Nanobody mutations at a hydrophobic and basic surface of the ribonuclease P protein

The surface covered by the nanobody, on the ribonuclease P protein component from Alteromonadaceae, comprised a short helix bearing two phenylalanines, the neighbouring strands and a lysine-rich loop. All structures and mutational effects described here came from computation, and none was measured experimentally.

Target sequence: MKTFPFKRESRLLTPADFQSVFDARPKKFSCRYYTILAAKNSLAGARIGFTISKKKAKFATERNKVKRVVREYFRLNQHSLNNVDLVFIGKQGIANATNEQLRHELNYTWKKIQRQFKN

Starting nanobody sequence: AVQLQASGGGFVQPGGSLRLSCAASGFIVGIFLMGWFRQAPGKEREFVSAIHWGEGDTYYADSVKGRFTISRDNSKNTVYLQMNSLRAEDTATYYCAQNPFVLDDTYDKRSQYAVWGQGTQVTVSS

Modelled complex:
Amino acid sequence: MKTFPFKRESRLLTPADFQSVFDARPKKFSCRYYTILAAKNSLAGARIGFTISKKKAKFATERNKVKRVVREYFRLNQHSLNNVDLVFIGKQGIANATNEQLRHELNYTWKKIQRQFKN
Amino acid sequence: AVQLQASGGGFVQPGGSLRLSCAASGFIVGIFLMGWFRQAPGKEREFVSAIHWGEGDTYYADSVKGRFTISRDNSKNTVYLQMNSLRAEDTATYYCAQNPFVLDDTYDKRSQYAVWGQGTQVTVSS
């Protein structure tokens, strides 16, 4: 069975990685729990990076749970996106979102991103 | 790309005040940290202060708390550093910088800042 790994090259990790998304004038997709910034890249596939401040989710366990859920969603759904970089930004209230609530919102967000970056 | 221009340095006597400005040009998405670092001759560049561009949260090095105040004017894309009660040890070249990460405990890490302005000299001497 073919797996969907979360590879190093699918990650935005360095300041330069994040700066490249911001410099590309990204499109903004917001919901109750998060904002995703999305911009076209010139690479082989989609990438994702995360920013969730202590102000939005005080405890590291909360932040790591959210990152894990969103990474898993991206891992399983990354091939439905073209060459797009994503920056996930936690909003106030994200610590209270259940995994199901996050997945529900991500389903809508993915459809919006697909429409925006349709070839 | 974002470019940063620091200004407002000068000569001041101990106990005096200066206000530094960091003007940003280019696209701003509202989630960056803007920071000030300083470097005295023969020393490493050290963290001074930072502000979250969108939310306004502020951060200070212990050595400047109570004396320096960081603020922003989003309509002018400018960050300010008000420096009061200046001391000789505040003498340094001051640099503004942009950190695209809004992650825990990265606001004071030089390596997390992707864009740097040219420095402005602050000299505190009698």

Residues were numbered sequentially along each chain, without an antibody numbering scheme. Each variant was made from and compared with the current lead, initially the starting nanobody.

The I31D mutation replaced a CDR1 isoleucine that rested against target Phe22 and Ile89. It was predicted to diminish binding. The variant could not be placed reliably, but a carboxylate would probably be costly to bury between these nonpolar side chains.

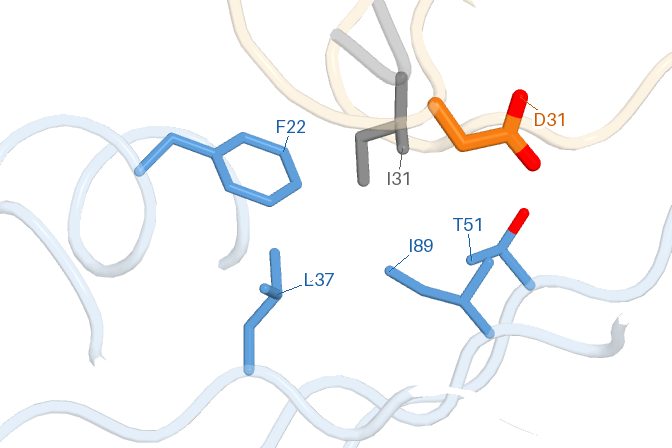
I31D laid onto the earlier pose, with the old side chain gray, the new one orange and target Phe22, Leu37, Thr51 and Ile89 blue. Dashes in these pictures mark polar contacts in a single prediction; the text follows the consensus of the predictions, so the two can differ.

G30D and V102G changed CDR1 Gly30, which had no stable target contact, and CDR3 Val102, which made a backbone hydrogen bond to target Thr51. The predicted gain was large, and this variant became the current lead. Neither new residue held a steady contact, but binder Leu103 now lay against target Ser53, and binder Asp104 exchanged its salt bridge with Arg63 for packing and a salt bridge with Lys55. Glycine may have let CDR3 settle differently, although the two mutations were not separated.

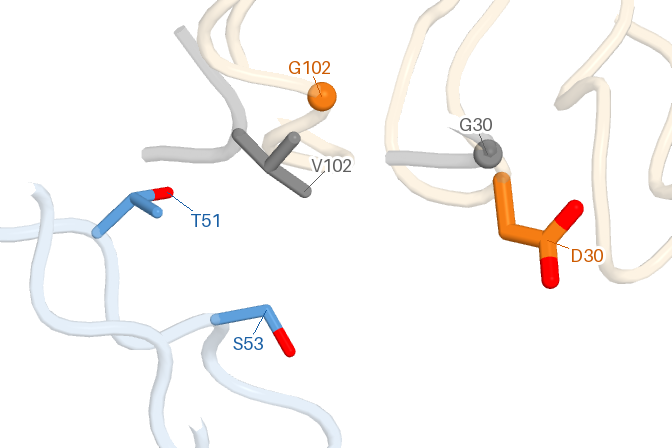
V102G and G30D, with target Thr51 and Ser53.

L103I and S111Y altered CDR3 at Leu103, which contacted target Thr51 and Ser53, and Ser111, which grazed Pro15. The pair was predicted to diminish binding greatly, and no reliable pose emerged. Either branching close to the backbone or the bulky tyrosine could have disturbed the loop.

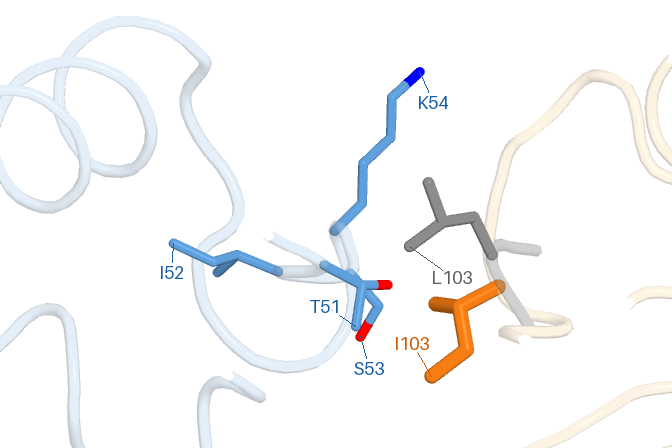
L103I laid onto the earlier pose, with target Thr51, Ile52, Ser53 and Lys54.

P100F and A114W introduced aromatic rings where binder Pro100 met target Pro15, Phe18, Gln19 and Phe22, and binder Ala114 met Pro15 and Gln19. A large predicted loss followed. The complex could not be modelled confidently, perhaps because the closely fitted helix left too little room for one or both rings.

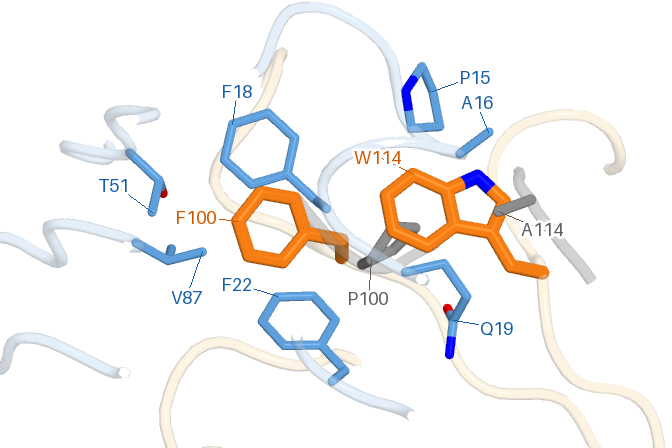
P100F and A114W, with target residues including Pro15, Phe18, Gln19 and Phe22.

In the F32W and E55L variant, the residues replaced were CDR1 Phe32, packed against target Phe22, and CDR2 Glu55, salt-bridged to Lys56. Binding was predicted to diminish sharply. With no dependable pose, crowding by tryptophan and removal of the charge pair both remained plausible causes.

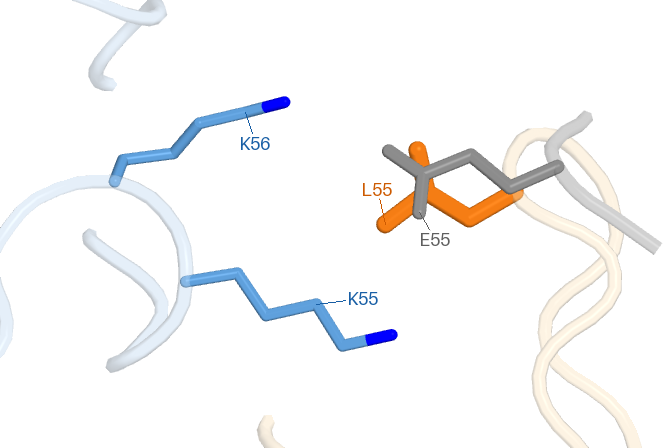
E55L, with target Lys55 and Lys56.

F32P alone exchanged the binder ring beside target Phe22 for proline. It was predicted to boost binding and was carried into the current lead. Pro32 kept the Phe22 contact, and framework Val2 gained a backbone hydrogen bond to target Asp23, while binder Asp104 lost its packing and salt bridge with Lys55. A more compact nonpolar residue may have let the nanobody sit better against the helix.

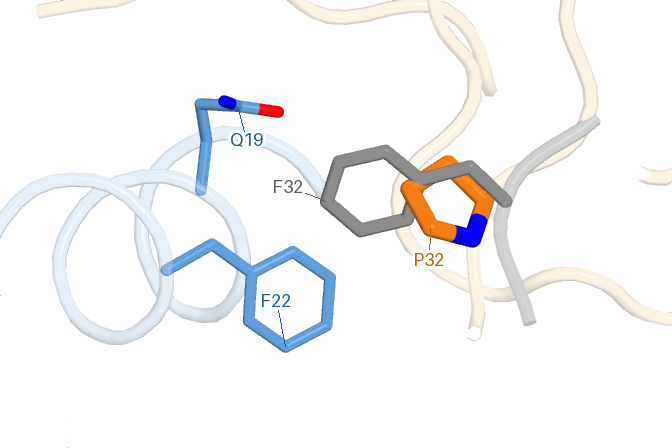
F32P, with target Gln19 and Phe22.

E55Q and Q98Y replaced binder Glu55, by then paired with both target Lys55 and Lys56, and binder Gln98, which lightly touched Gln19. The result was a large predicted loss, without a trustworthy pose. Neutral glutamine could not preserve the salt bridges, and tyrosine may have crowded the helix.

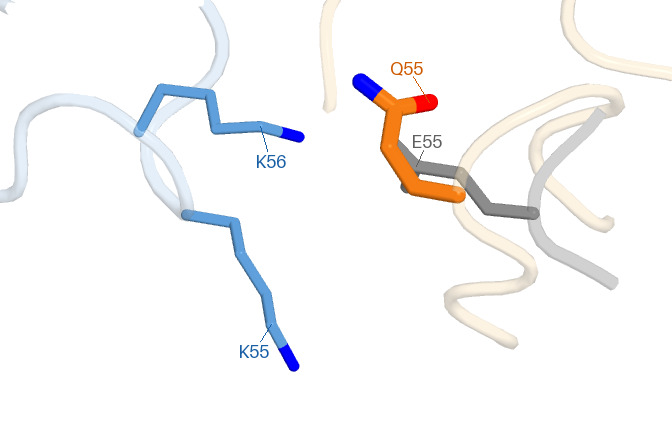
E55Q, with target Lys55 and Lys56.

F101L removed the ring of CDR3 Phe101, which covered target Thr14, Pro15 and Phe18 and made a backbone hydrogen bond to Thr51. This gave a predicted loss. Leucine kept all but the Thr14 contact, and binder Pro100 gained one with Gln19. The smaller side chain probably covered the patch less completely.

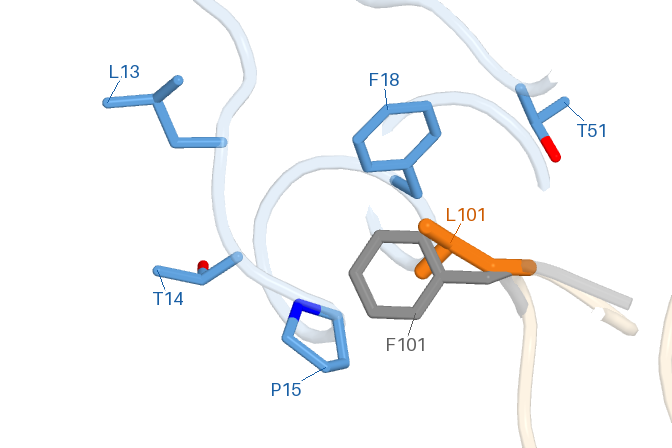
F101L, with target Leu13, Thr14, Pro15, Phe18 and Thr51.

D57N and L103F changed CDR2 Asp57, salt-bridged to target Lys55, and CDR3 Leu103, which lay on Thr51 and Ser53. Together they were predicted to diminish binding markedly. Asn57 offered Lys55 only a hydrogen bond, while Phe103 contacted Thr51 and Ile52 and no longer Ser53. The missing charge, the shifted packing or both could have been responsible.

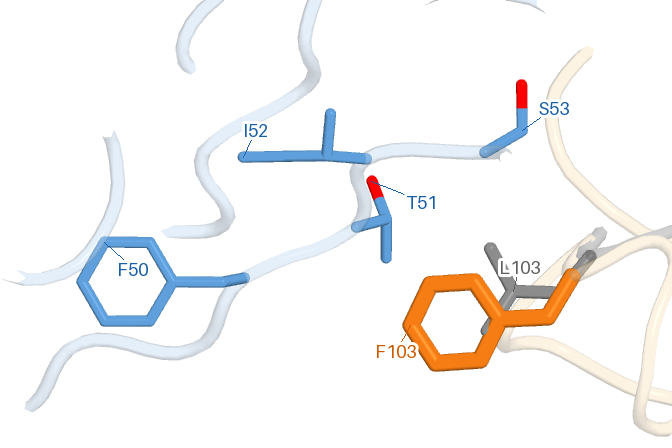
L103F, with target Phe50, Thr51, Ile52 and Ser53.

D57E lengthened the binder's acidic partner of target Lys55, and the accompanying D105K reversed the charge of CDR3 Asp105, which rested against Lys54. The predicted loss was large, and the binding geometry was uncertain. A lysine facing this basic loop would probably be repelled, though the longer glutamate might also have fitted poorly.

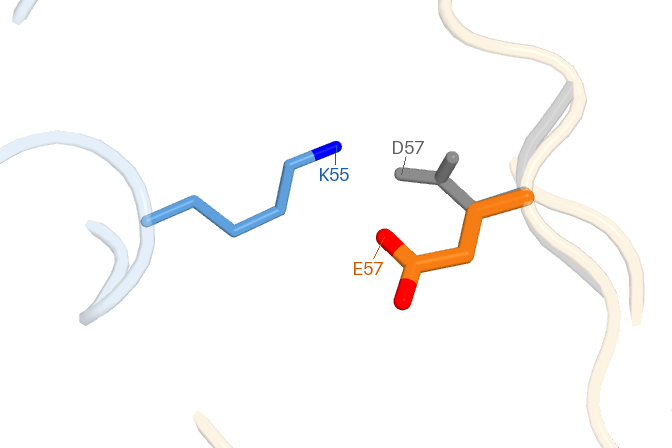
D57E laid onto the earlier pose, with target Lys55.

F101L was also combined with Q112G, altering both the binder ring over target Thr14, Pro15 and Phe18 and a CDR3 glutamine that brushed Pro15. This variant showed a large predicted loss. Leu101 again lacked the Thr14 contact, and Gly112 still brushed Pro15. Since F101L alone had cost less, Q112G appeared to add a penalty that the contacts did not explain.

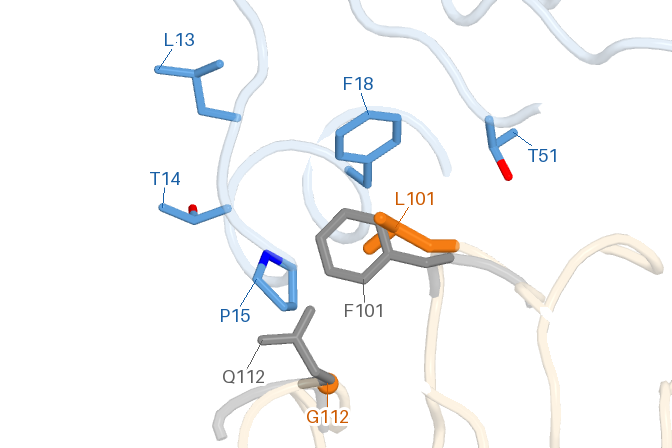
F101L and Q112G, with target Leu13, Thr14, Pro15, Phe18 and Thr51.

Q98R put arginine in place of the binder glutamine at the edge of target Gln19. It was predicted to diminish binding substantially. Arg98 made only glancing contacts with Gln19 and Phe22, and binder Pro32 lost its packing against Phe22. The long, charged side chain may have disrupted that hydrophobic contact while offering little in return.

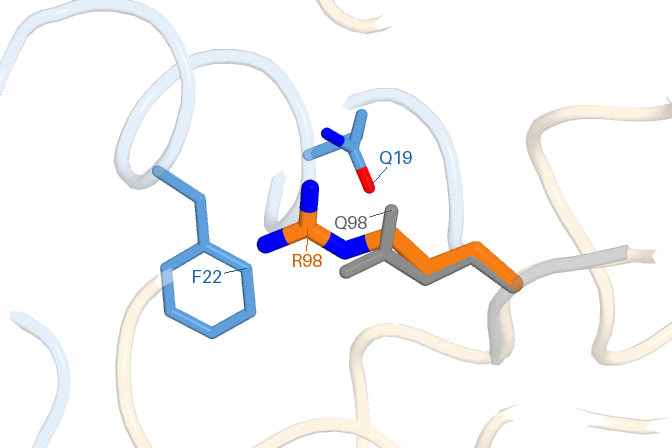
Q98R, with target Gln19 and Phe22.

D57G removed the CDR2 side chain that formed a salt bridge with target Lys55. A large loss was predicted. Gly57 scarcely reached the lysine, suggesting that the charge pair mattered, as the earlier variant containing D57N had also implied. Added backbone flexibility may have contributed.

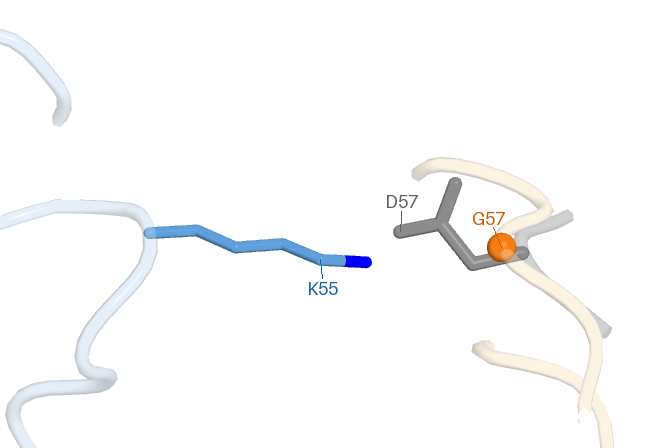
D57G, with target Lys55.

F101V placed a short, branched residue where the binder ring spanned target Thr14, Pro15 and Phe18. Binding was predicted to diminish. Of those three contacts Val101 kept only Phe18, although the backbone hydrogen bond to Thr51 survived and binder Pro100 gained contact with Gln19. As with leucine, reduced coverage was the likely cause.

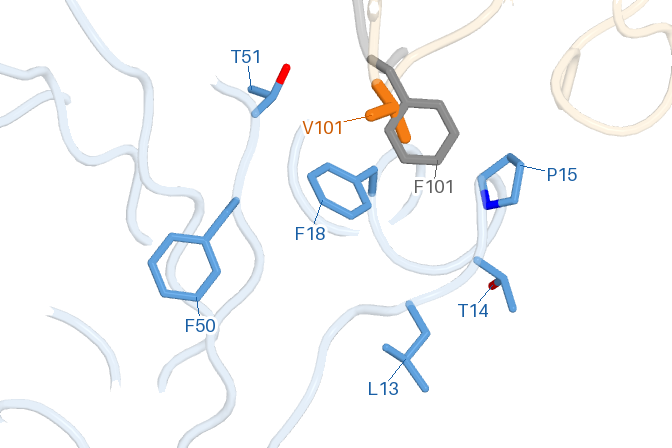
F101V, with target Leu13, Thr14, Pro15, Phe18, Phe50 and Thr51.

Q98T and A114H altered binder Gln98, in marginal contact with target Gln19, and binder Ala114, tucked against Pro15 and Gln19. They brought a large predicted loss and left no credible pose. Histidine may have been too big for the alanine's space, or threonine may have changed how the base of CDR3 sat.

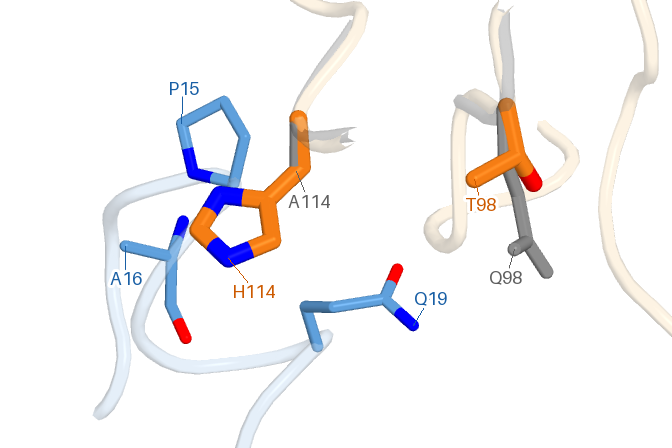
A114H and Q98T laid onto the earlier pose, with target Pro15, Ala16 and Gln19.

P100W and V115Q replaced the binder proline nestled among target Pro15, Phe18 and Phe22 and the binder valine beside Gln19. The combination was predicted to diminish binding severely, and its placement was unresolved. As in the variant containing P100F, a large ring may have overfilled the site, but the second mutation prevented a firm assignment.

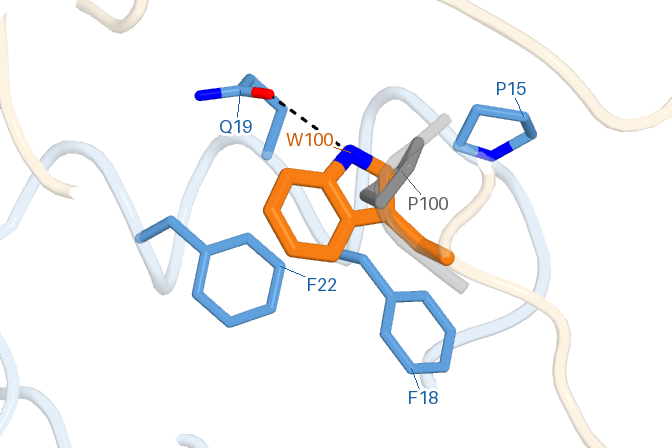
P100W, with target Pro15, Phe18, Gln19 and Phe22.

P32V and S111T changed binder Pro32, packed against target Phe22, and binder Ser111, just touching Pro15. The pair was predicted to boost binding, and the variant became the current lead. Val32 and Thr111 made the same contacts as their predecessors, so these did not account for the gain. Valine may have kept a compact nonpolar contact while relieving proline's backbone constraint, but threonine could equally have contributed.

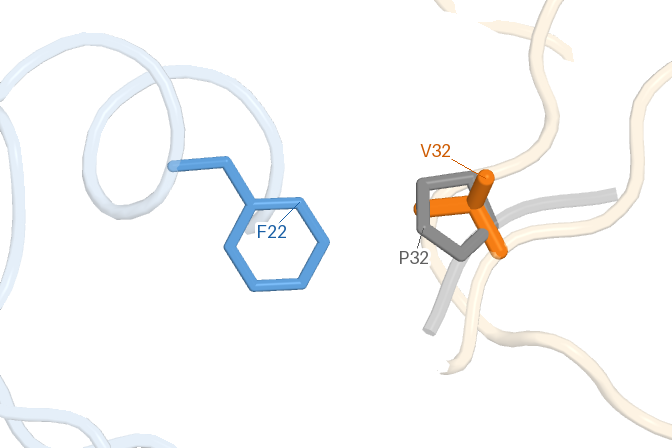
P32V, with target Phe22.

P100M substituted a flexible chain for the binder proline that contacted target Pro15, Phe18 and Phe22. The outcome was a large predicted loss. Met100 reached the same three residues, but neighbouring Phe101 lost its contact with target Thr14. Hydrophobicity alone thus seemed insufficient, and proline's compact, rigid ring probably helped to position the loop, consistent with both aromatic replacements.

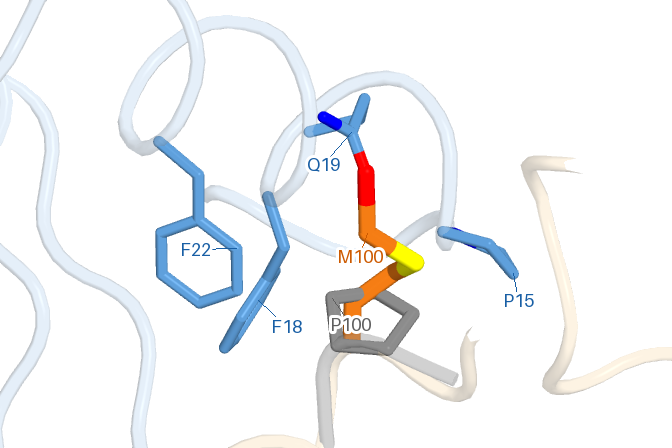
P100M, with target Pro15, Phe18, Gln19 and Phe22.

The best design overall was the lead formed by P32V and S111T. It differed from the start by G30D, F32V, V102G and S111T, and showed a large predicted gain over it, with a confidently modelled interface.

Final nanobody sequence: AVQLQASGGGFVQPGGSLRLSCAASGFIVDIVLMGWFRQAPGKEREFVSAIHWGEGDTYYADSVKGRFTISRDNSKNTVYLQMNSLRAEDTATYYCAQNPFGLDDTYDKRTQYAVWGQGTQVTVSS

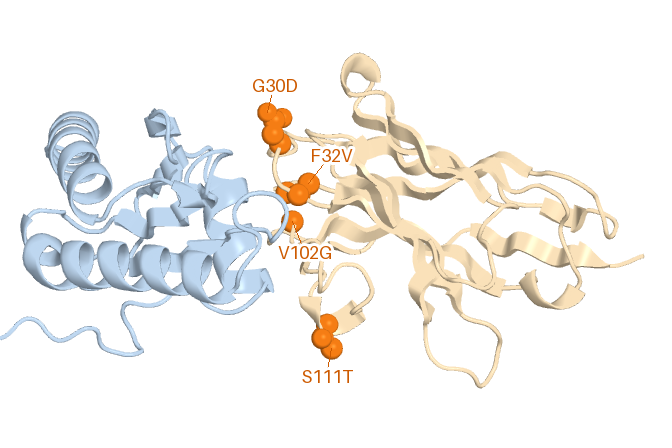
The whole final complex, with the target pale blue, the binder pale orange and the side chains that differ from the start as orange spheres.

Against the target helix, the predictions favored closely fitted nonpolar residues on the binder: a rigid Pro100 among target Pro15, Phe18 and Phe22, and an aromatic Phe101 spanning Thr14, Pro15 and Phe18, with a backbone hydrogen bond to Thr51. Binder Val29, Ile31 and a compact residue at position 32 surrounded target Phe22. Target Gln19 was met by a hydrogen bond from binder Gln98 and by the small side chains of Ala114 and Val115.

At the basic loop, the predictions favored acidic binder residues, with Asp57 paired to target Lys55, Glu55 to Lys55 and Lys56, and Asp104 and Asp105 beside Lys54. Of these, only Asp57 was tested alone. Binder Leu103 lay against target Ser53, while Asp30, Gly102 and Thr111 were favored only as members of paired mutations. The predictions disfavored charge at binder positions 31 and 98, replacement of Pro100, smaller side chains at 101, and variants that removed negative charge near the lysines or added large rings along the helix.